User: The target is the methanogenic corrinoid protein MtbC1.

Target sequence: MTKEKMLKEIAENLVEMEPENVVKLCNEALNLGILPEEIIDNGLIAGMDEVGKLYEEEEYFVPEVLICADALYAGLDVVKPHITTEDATKPIKVVIGVVQGDTHDIGKIL

Starting minibinder sequence: KKDKKDKKEELLALMESVLDKYADIADWISKVSSSSSNSSTAKVLAKLGPVFGVIAAIVKKEMEKMQ

The predicted pose of the binder on its target:
Amino acid sequence: MTKEKMLKEIAENLVEMEPENVVKLCNEALNLGILPEEIIDNGLIAGMDEVGKLYEEEEYFVPEVLICADALYAGLDVVKPHITTEDATKPIKVVIGVVQGDTHDIGKIL
Amino acid sequence: KKDKKDKKEELLALMESVLDKYADIADWISKVSSSSSNSSTAKVLAKLGPVFGVIAAIVKKEMEKMQ
């Protein structure tokens, strides 16, 4: 599974109104070492760009856009913990050792 | 009538949920962007703002039509 294929599948599942699959693929992408920024930019945003196109072409309407937006939020909830407020230091691990260590363990389990 | 009212209420509830989540995400983007020194991260998060802005505009316009 290449990075480009993984990101494409995230975008496609977002467009297809599959929030559960988006969450699953975002977790898999993180476990493969794909940067959170790339997941957001090339997966989630890329998918919403296509949704916007479908809406403007009157292929999608408000209900479809809302479900796709929900998939976007679900994917962001997965990715958000991996985007740190201090990119030069290990985030939060010093305080409780929970964010970075738990992420590694979660990725091994998934 | 009744079916039409029920579907309207469901759509409005979904729209309100989307707008609530938009506010939460916007706050998160602001916090991370202001505290992050990683310009690559900040640039990607800046792209999310317009995406959510378009979604919110669509939702608000549709809610006004339903009034």
């Amino acid at each position: 599974m290449t990075k480009e294929k993984m990101l494409k599948e995230i975008a496609e599942n977002l467009v297809e109104m599959e929030p559960e699959n988006v969450v699953k693929l975002c977790n898999e992408a993180l476990n493969l070492g794909i940067l959170p920024e790339e997941i957001i930019d090339n997966g989630l945003i890329a998918g919403m760009d296509e949704v916007g196109k479908l809406y403007e072409e009157e292929e999608y309407f408000v209900p479809e856009v809302l479900i796709c937006a929900d998939a976007l939020y679900a994917g962001l909830d997965v990715v958000k913990p991996h985007i740190t407020t201090e990119d030069a230091t290990k985030p939060i691990k010093v305080v409780i050792g929970v964010v970075q260590g738990d992420t590694h363990d979660i990725g091994k389990i998934l | 009538k009744k079916d039409k009212k029920d579907k309207k209420e469901e759509l409005l509830a979904l729209m309100e949920s989307v707008l609530d989540k938009y506010a939460d995400i916007a706050d998160w983007i602001s916090k991370v962007s202001s505290s992050s020194s990683n310009s690559s991260t900040a640039k990607v998060l800046a792209k999310l703002g317009p995406v959510f802005g378009v979604i919110a505009a669509i939702v608000k316009k549709e809610m006004e039509k339903m009034q």

Every structure and binding outcome here comes from computation, not from experiment.

The first mutant has S36T and E62V. The binder's loop residue S36 has no steady target contact, while its E62, in helix 2, rests against target V62. What happens?

Reply: It scores about level with the starting design, which stays in place. The pose shifts, but T36 finds no steady partner and the new valine still meets target V62. That contact apparently does not require a charge.

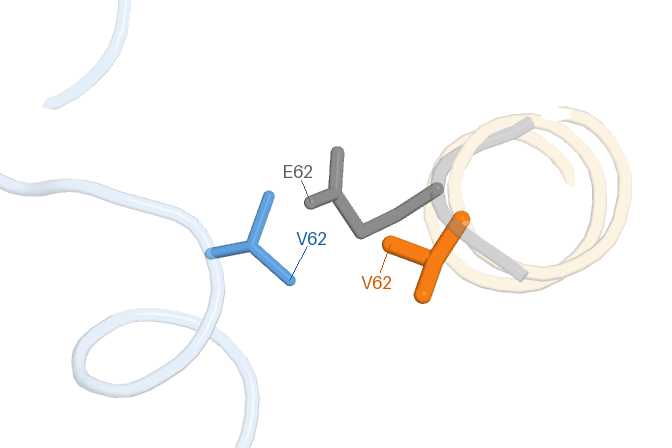
E62V beside target V62, with the old binder laid onto the new pose, the old side chain gray, the new one orange and the target residue blue. In every panel, a dashed line is a polar contact in that particular model; the text counts only contacts that most of the models share.

User: What about V18F, L48Y and I58V? V18, in helix 1, touches target L66 and Y73. In helix 2, L48 meets target I40, I45 and L76, and I58 meets target Y55.

Reply: This mutant is predicted to bind far more weakly and is dropped. It cannot be placed reliably on the target. The aromatic rings may be too bulky for sites that fit valine and leucine, though no single change can be blamed.

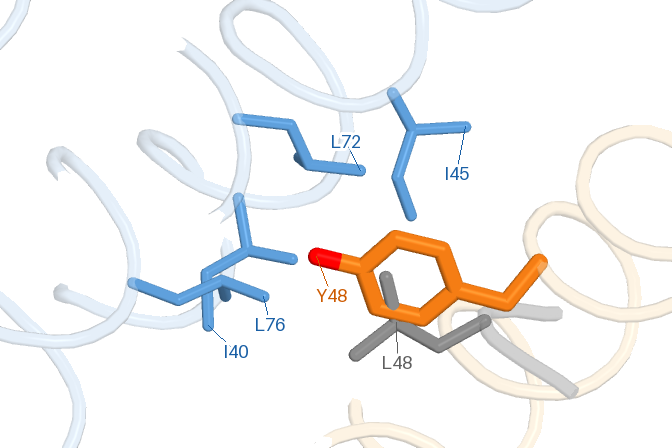
L48Y with target I40, I45, L72 and L76.

User: L14, in helix 1, lies against target L66. How does L14V fare?

Reply: Predicted binding is essentially unchanged, so the starting design remains. The shorter valine only grazes target L66, while binder K47 gains a contact with target I45. Position 14 seems to tolerate looser packing.

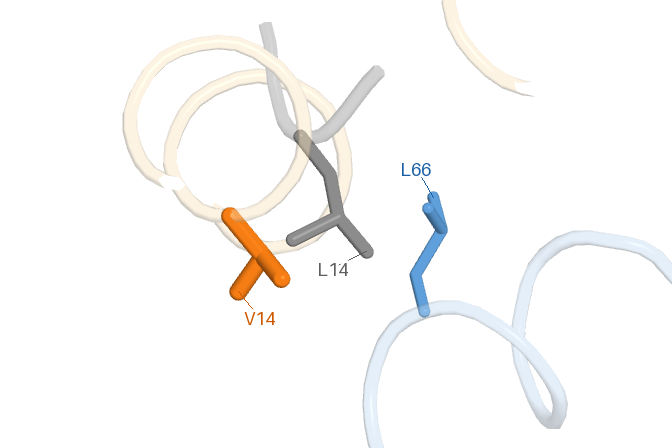
L14V next to target L66.

User: And L19M in helix 1 with V54M in helix 2? Neither old residue has a steady target contact.

Reply: The modelled interaction gets stronger, making this the best design so far. M54 reaches target G52, M19 has no steady partner, and binder V18 picks up target A69. Glycine has no side chain, so a long methionine plausibly fills the space over it, although the two changes are not tested apart.

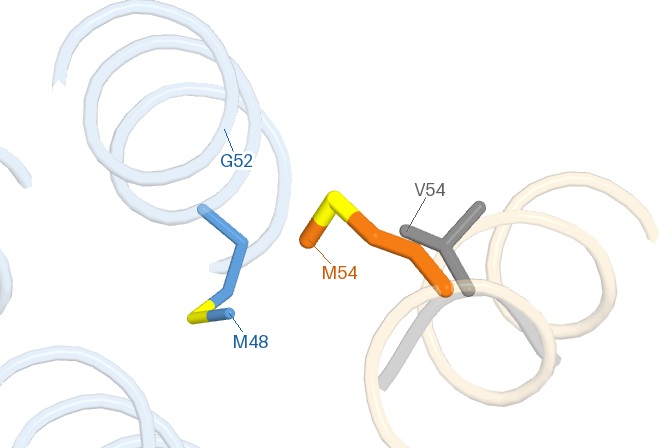
V54M with target M48 and G52.

User: From there, what do K43R and K61R do? Both lysines sit in helix 2 without a steady hold on the target.

Reply: The score hardly moves, and neither change is kept. R43 forms a salt bridge with target D41, while R61 stays unpaired. Binder K47 already pairs with that aspartate, so a second positive charge may add little.

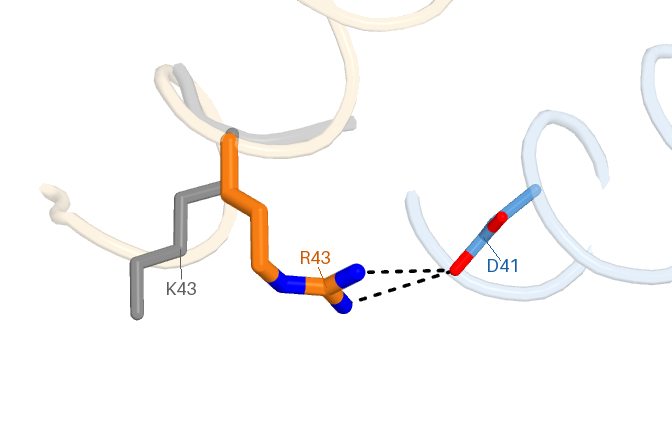
K43R near target D41, with the old binder laid onto the new pose.

User: V44, in helix 2, nestles against target E37, I40 and D41, and E62 touches target V62. What comes of V44N with E62L?

Reply: It scores below the best design so far. In a shifted pose, N44 touches target E37 and hydrogen-bonds to its backbone, but leaves I40 and D41. L62 keeps target V62, and binder M63 gains target I106. The new hydrogen bond probably fails to repay the lost valine packing, though E62L may contribute.

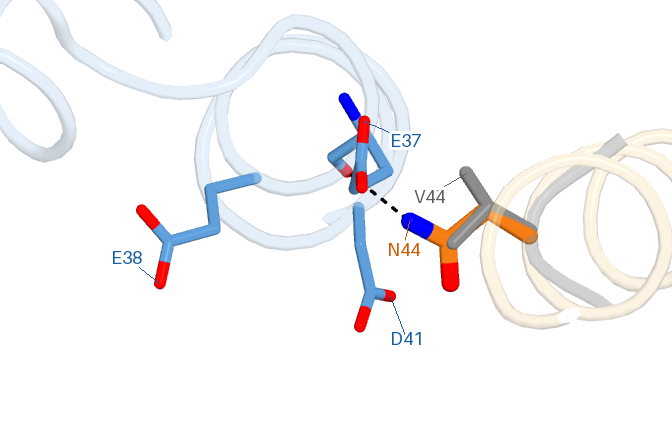
V44N with target E37, E38 and D41, the old binder overlaid on the new pose.

User: Consider D20G, Y22E and K47R. In helix 1, D20 has no steady contact and Y22 just brushes target Y73. In helix 2, K47 lies against target D41 in a salt bridge.

Reply: This mutant is predicted to bind more tightly, and all three changes carry forward. E22 touches and hydrogen-bonds to target Y73. R47 keeps the bridge and also leans on target I45. G20 has no steady partner, and binder V18 loses target A69. Either the hydrogen bond or arginine's longer reach could explain the gain.

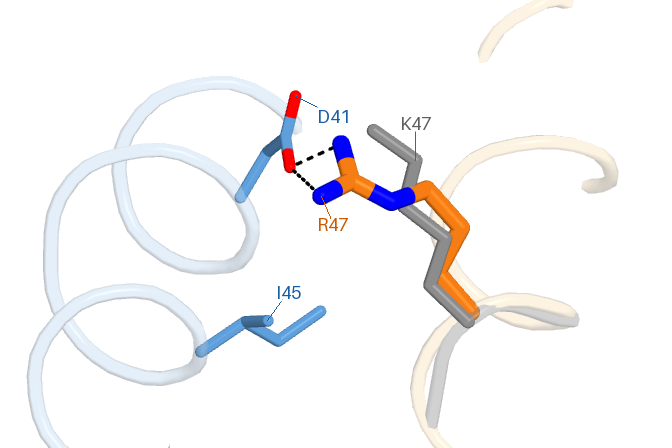
K47R with target D41 and I45.

User: How about M15E and L48P? M15, in helix 1, touches target L66, and L48 sits among target I40, I45 and L76.

Reply: The pair is far inferior by the score and is discarded. No trustworthy pose emerges. Proline likely distorts helix 2 while removing a hydrophobic anchor, and glutamate would put a charge beside a target leucine.

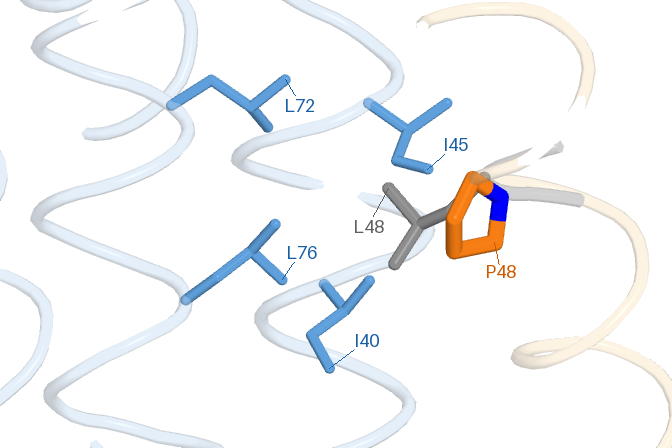
L48P with target I40, I45, L72 and L76.

User: L11, in helix 1, contacts target P63, and E62 contacts target V62. What do L11W and E62K give?

Reply: The modelled interaction gets much weaker, so neither stays. W11 spreads over target V62, P63 and L66, and K62 still touches target V62, but binder M15 loses target L66. The large ring may displace M15, or the charge reversal may be costly; the contacts do not settle it.

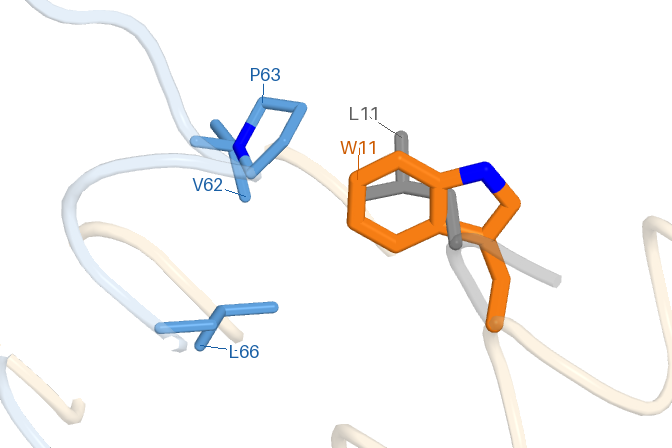
L11W with target V62, P63 and L66.

User: What about V18Q alone? The valine rests on target L66 and Y73.

Reply: It scores far below the best design so far. Q18 keeps both neighbours and hydrogen-bonds to the L66 backbone, and binder R47 gains a salt bridge with target D49. However, binder M15 loses target L66, and E22 loses its hydrogen bond to target Y73. A longer, polar side chain seems to unsettle the fit around it.

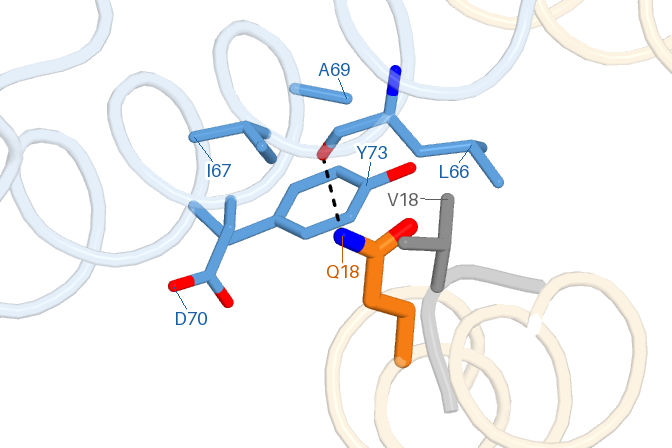
V18Q with target L66, I67, A69, D70 and Y73.

User: And K43R by itself, where the lysine has no steady target contact?

Reply: Predicted binding stays about the same, and K43 is retained. This time the arginine finds no steady partner either, suggesting that its earlier salt bridge is dispensable.

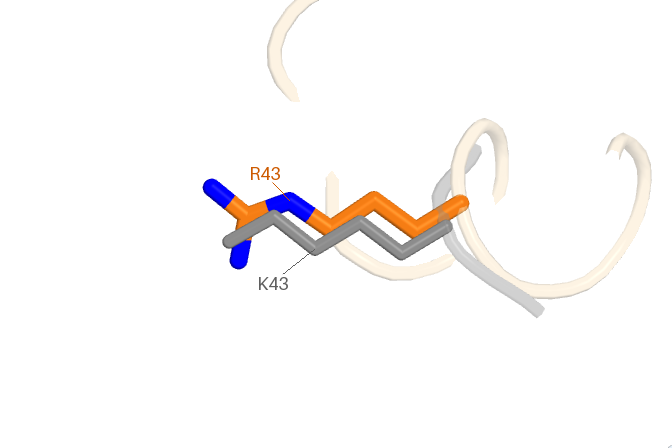
K43R, with no target residue close enough to be drawn.

User: S35, at the end of helix 1, grazes target D87, and S36 in the loop has no steady contact. What do S35R and S36T do?

Reply: The mutant is superior by the score and becomes the best design so far. R35 lies against target D87 and forms a salt bridge with it, while T36 lightly brushes target T84, T85 and E86. Arginine suits this acidic loop and may be the main contributor, but it is never tested alone.

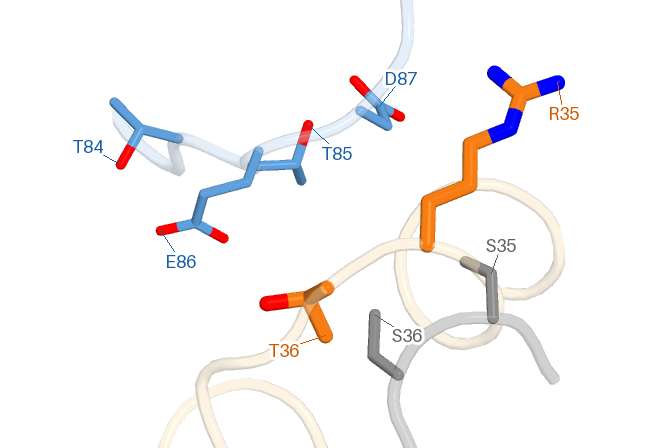
S35R and S36T with target T84, T85, E86 and D87.

User: Now take T36N and T41K. T36 skims target T84, T85 and E86, and T41, in helix 2, touches and hydrogen-bonds to target E37.

Reply: This one is predicted to bind more weakly, so both threonines stay. N36 has no steady contact. K41 still touches target E37 and gains a salt bridge with target E86, but the hydrogen bond is gone. A flexible lysine's bridge may be worth less than the threonines' short-range contacts.

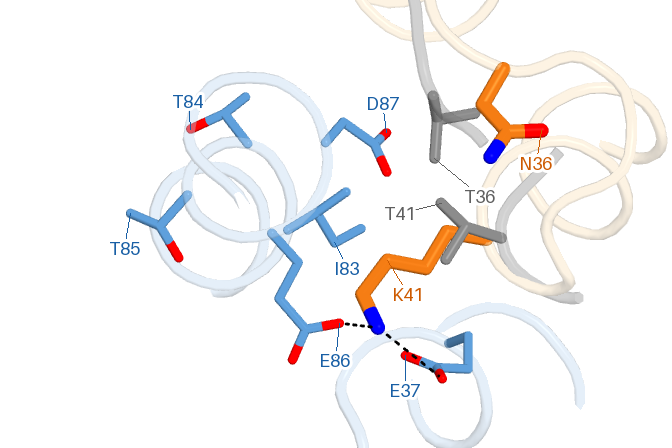
T41K and T36N with target E37 and the stretch from I83 to D87.

User: What about L48E, V51L and F52Y, all in helix 2? L48 meets target I40, I45 and L76, V51 meets target M48, and F52 meets target Y73 and L76.

Reply: The modelled interaction becomes far weaker, and the mutant is set aside. There is no dependable pose to inspect. Burying glutamate in a hydrophobic patch is a likely cause, though the two enlarged neighbours could also crowd the interface.

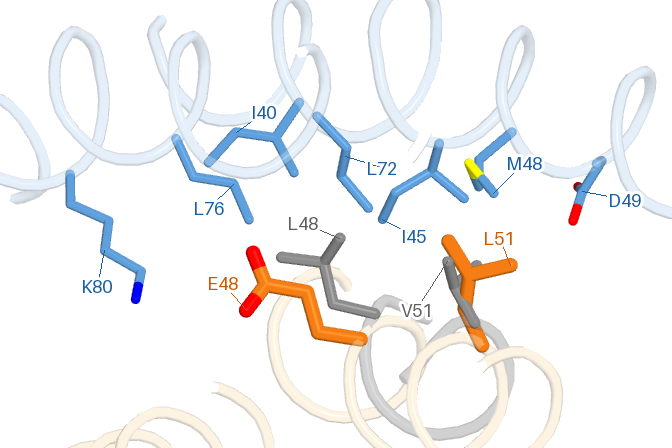
L48E and V51L with target residues including I40, I45, M48 and L76.

User: How do V18I and L48V fare? V18 touches target L66 and Y73, and L48 touches target I40, I45 and L76.

Reply: Together they score far below the best design so far. I18 meets target A69, D70 and Y73 but leaves L66, and V48 retains only target I45. Binder E22 loses its hydrogen bond, while R47, V51 and M54 gain target D41, I45 and M48, respectively. Both changes preserve hydrophobicity, so exact shape probably matters at one or both sites.

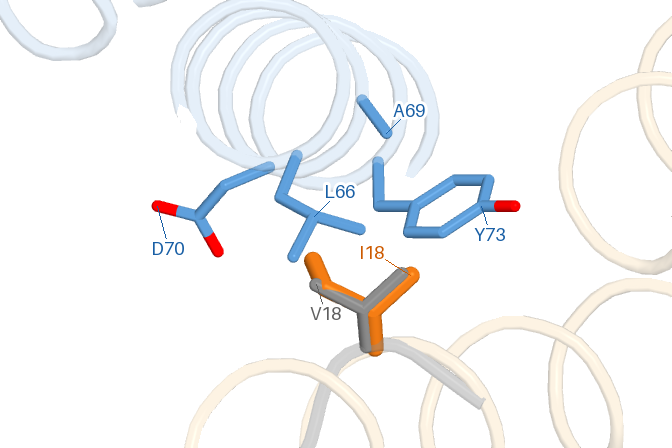
V18I with target L66, A69, D70 and Y73.

User: V44 contacts target E37, I40 and D41, and F52 contacts target Y73 and L76. What follows from V44A with F52W?

Reply: Much weaker binding is predicted, and neither change is adopted. A44 loses target D41, W52 loses target L76, and binder E22 parts from target Y73. Binder V18, R35 and S40 gain target A69, T85 and E37, respectively. Alanine may leave a gap, while tryptophan may rearrange the packing around Y73.

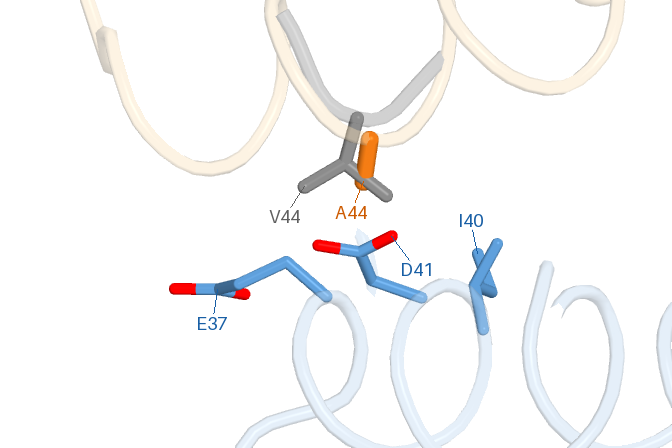
V44A with target E37, I40 and D41.

User: What does V18Q do now that R35 and T36 are present? V18 still lies on target L66 and Y73.

Reply: It is again far inferior by the score, so valine stays. Q18 hydrogen-bonds to the backbone of target L66 and touches Y73, and binder R47 adds packing against target D41. Binder E22 loses both its hydrogen bond and its packing with Y73, which again points to a disturbed local fit.

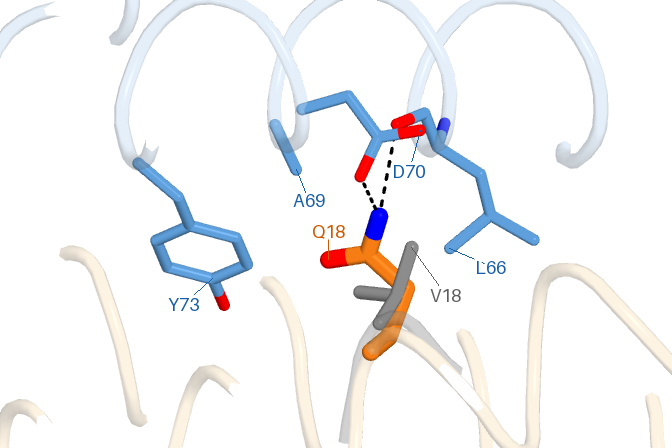
V18Q with target L66, A69, D70 and Y73.

User: D24, in helix 1, has no steady target contact. What about D24R?

Reply: The modelled interaction gets stronger, and the change is kept. R24 forms a salt bridge with target D77, though it also comes near the like charge of target K80. As the only change, it earns the credit, presumably because the attraction outweighs that repulsion.

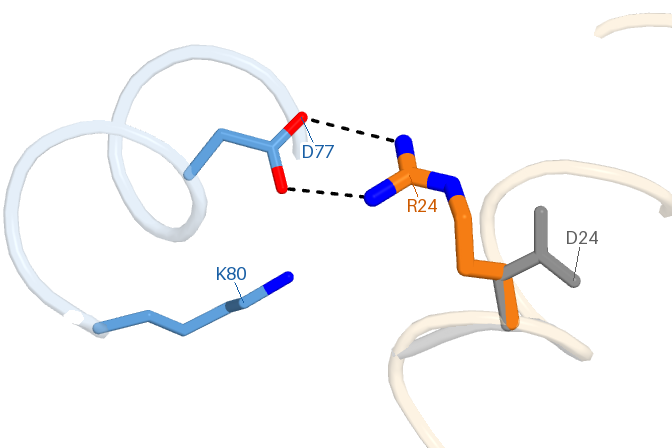
D24R with target D77 and K80, the old binder laid onto the new pose.

User: On that design, how does V18Q with K43R fare? V18 touches target L66 and Y73, and K43 has no steady partner.

Reply: It is predicted to bind far more weakly and is dropped. The pose shifts, with Q18 touching target L66, D70 and Y73 and hydrogen-bonding to the L66 backbone. R43 stays unpaired, and R47 adds packing against target D41. The binder loses M15's contact with target L66, E22's hydrogen bond and R24's salt bridge. Given how each change behaves alone, glutamine is the likely cause.

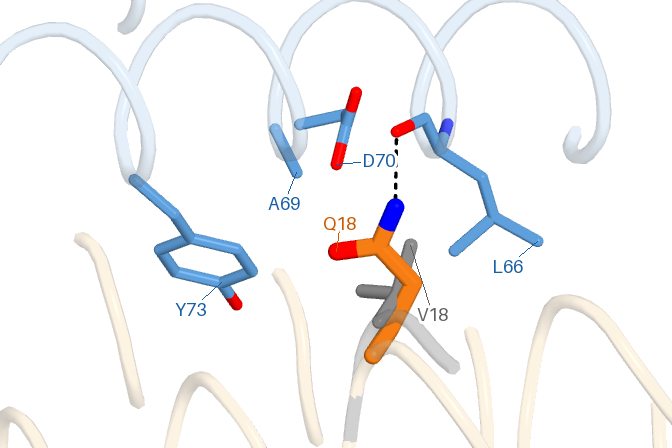
V18Q among target L66, A69, D70 and Y73.

User: Which design is best overall?

Reply: It is the one carrying L19M, D20G, Y22E, D24R, S35R, S36T, K47R and V54M. It scores far above the start, and its interface is predicted with confidence.

Its sequence: KKDKKDKKEELLALMESVMGKEARIADWISKVSSRTSNSSTAKVLARLGPVFGMIAAIVKKEMEKMQ

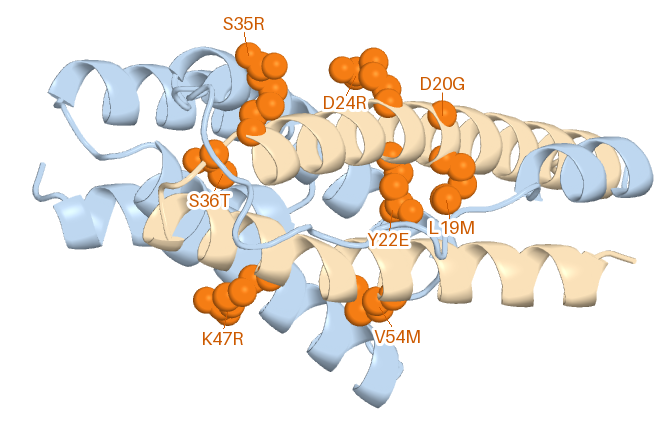
The whole final complex, with the target pale blue, the binder pale orange and side chains that differ from the start as orange spheres.

User: What does this target want from a binder?

Reply: The predictions favor two helices with a closely fitted hydrophobic face. On helix 1, V18 sits against target L66 and Y73, with L14, M15, I25 and W28 extending the contact. On helix 2, V44, L48 and F52 cover the patch around target I40, I45, Y73 and L76, while V51 and I55 meet target M48 and a long M54 reaches target G52.

Around that face, they favor positive side chains opposite acidic ones: binder K21, R24 and R47 pair with target D70, D77 and D41. R35 arrives with a gain too, though its bridge to target D87 is not among the final design's steady contacts. Binder E22 and T41 supply hydrogen bonds to target Y73 and E37.

The clearest thing to avoid is glutamine at binder position 18. Every mutant replacing V18, V44, L48 or F52 scores lower, although most combine several changes. An extra hydrogen bond or salt bridge is not expected to help when it costs the existing fit.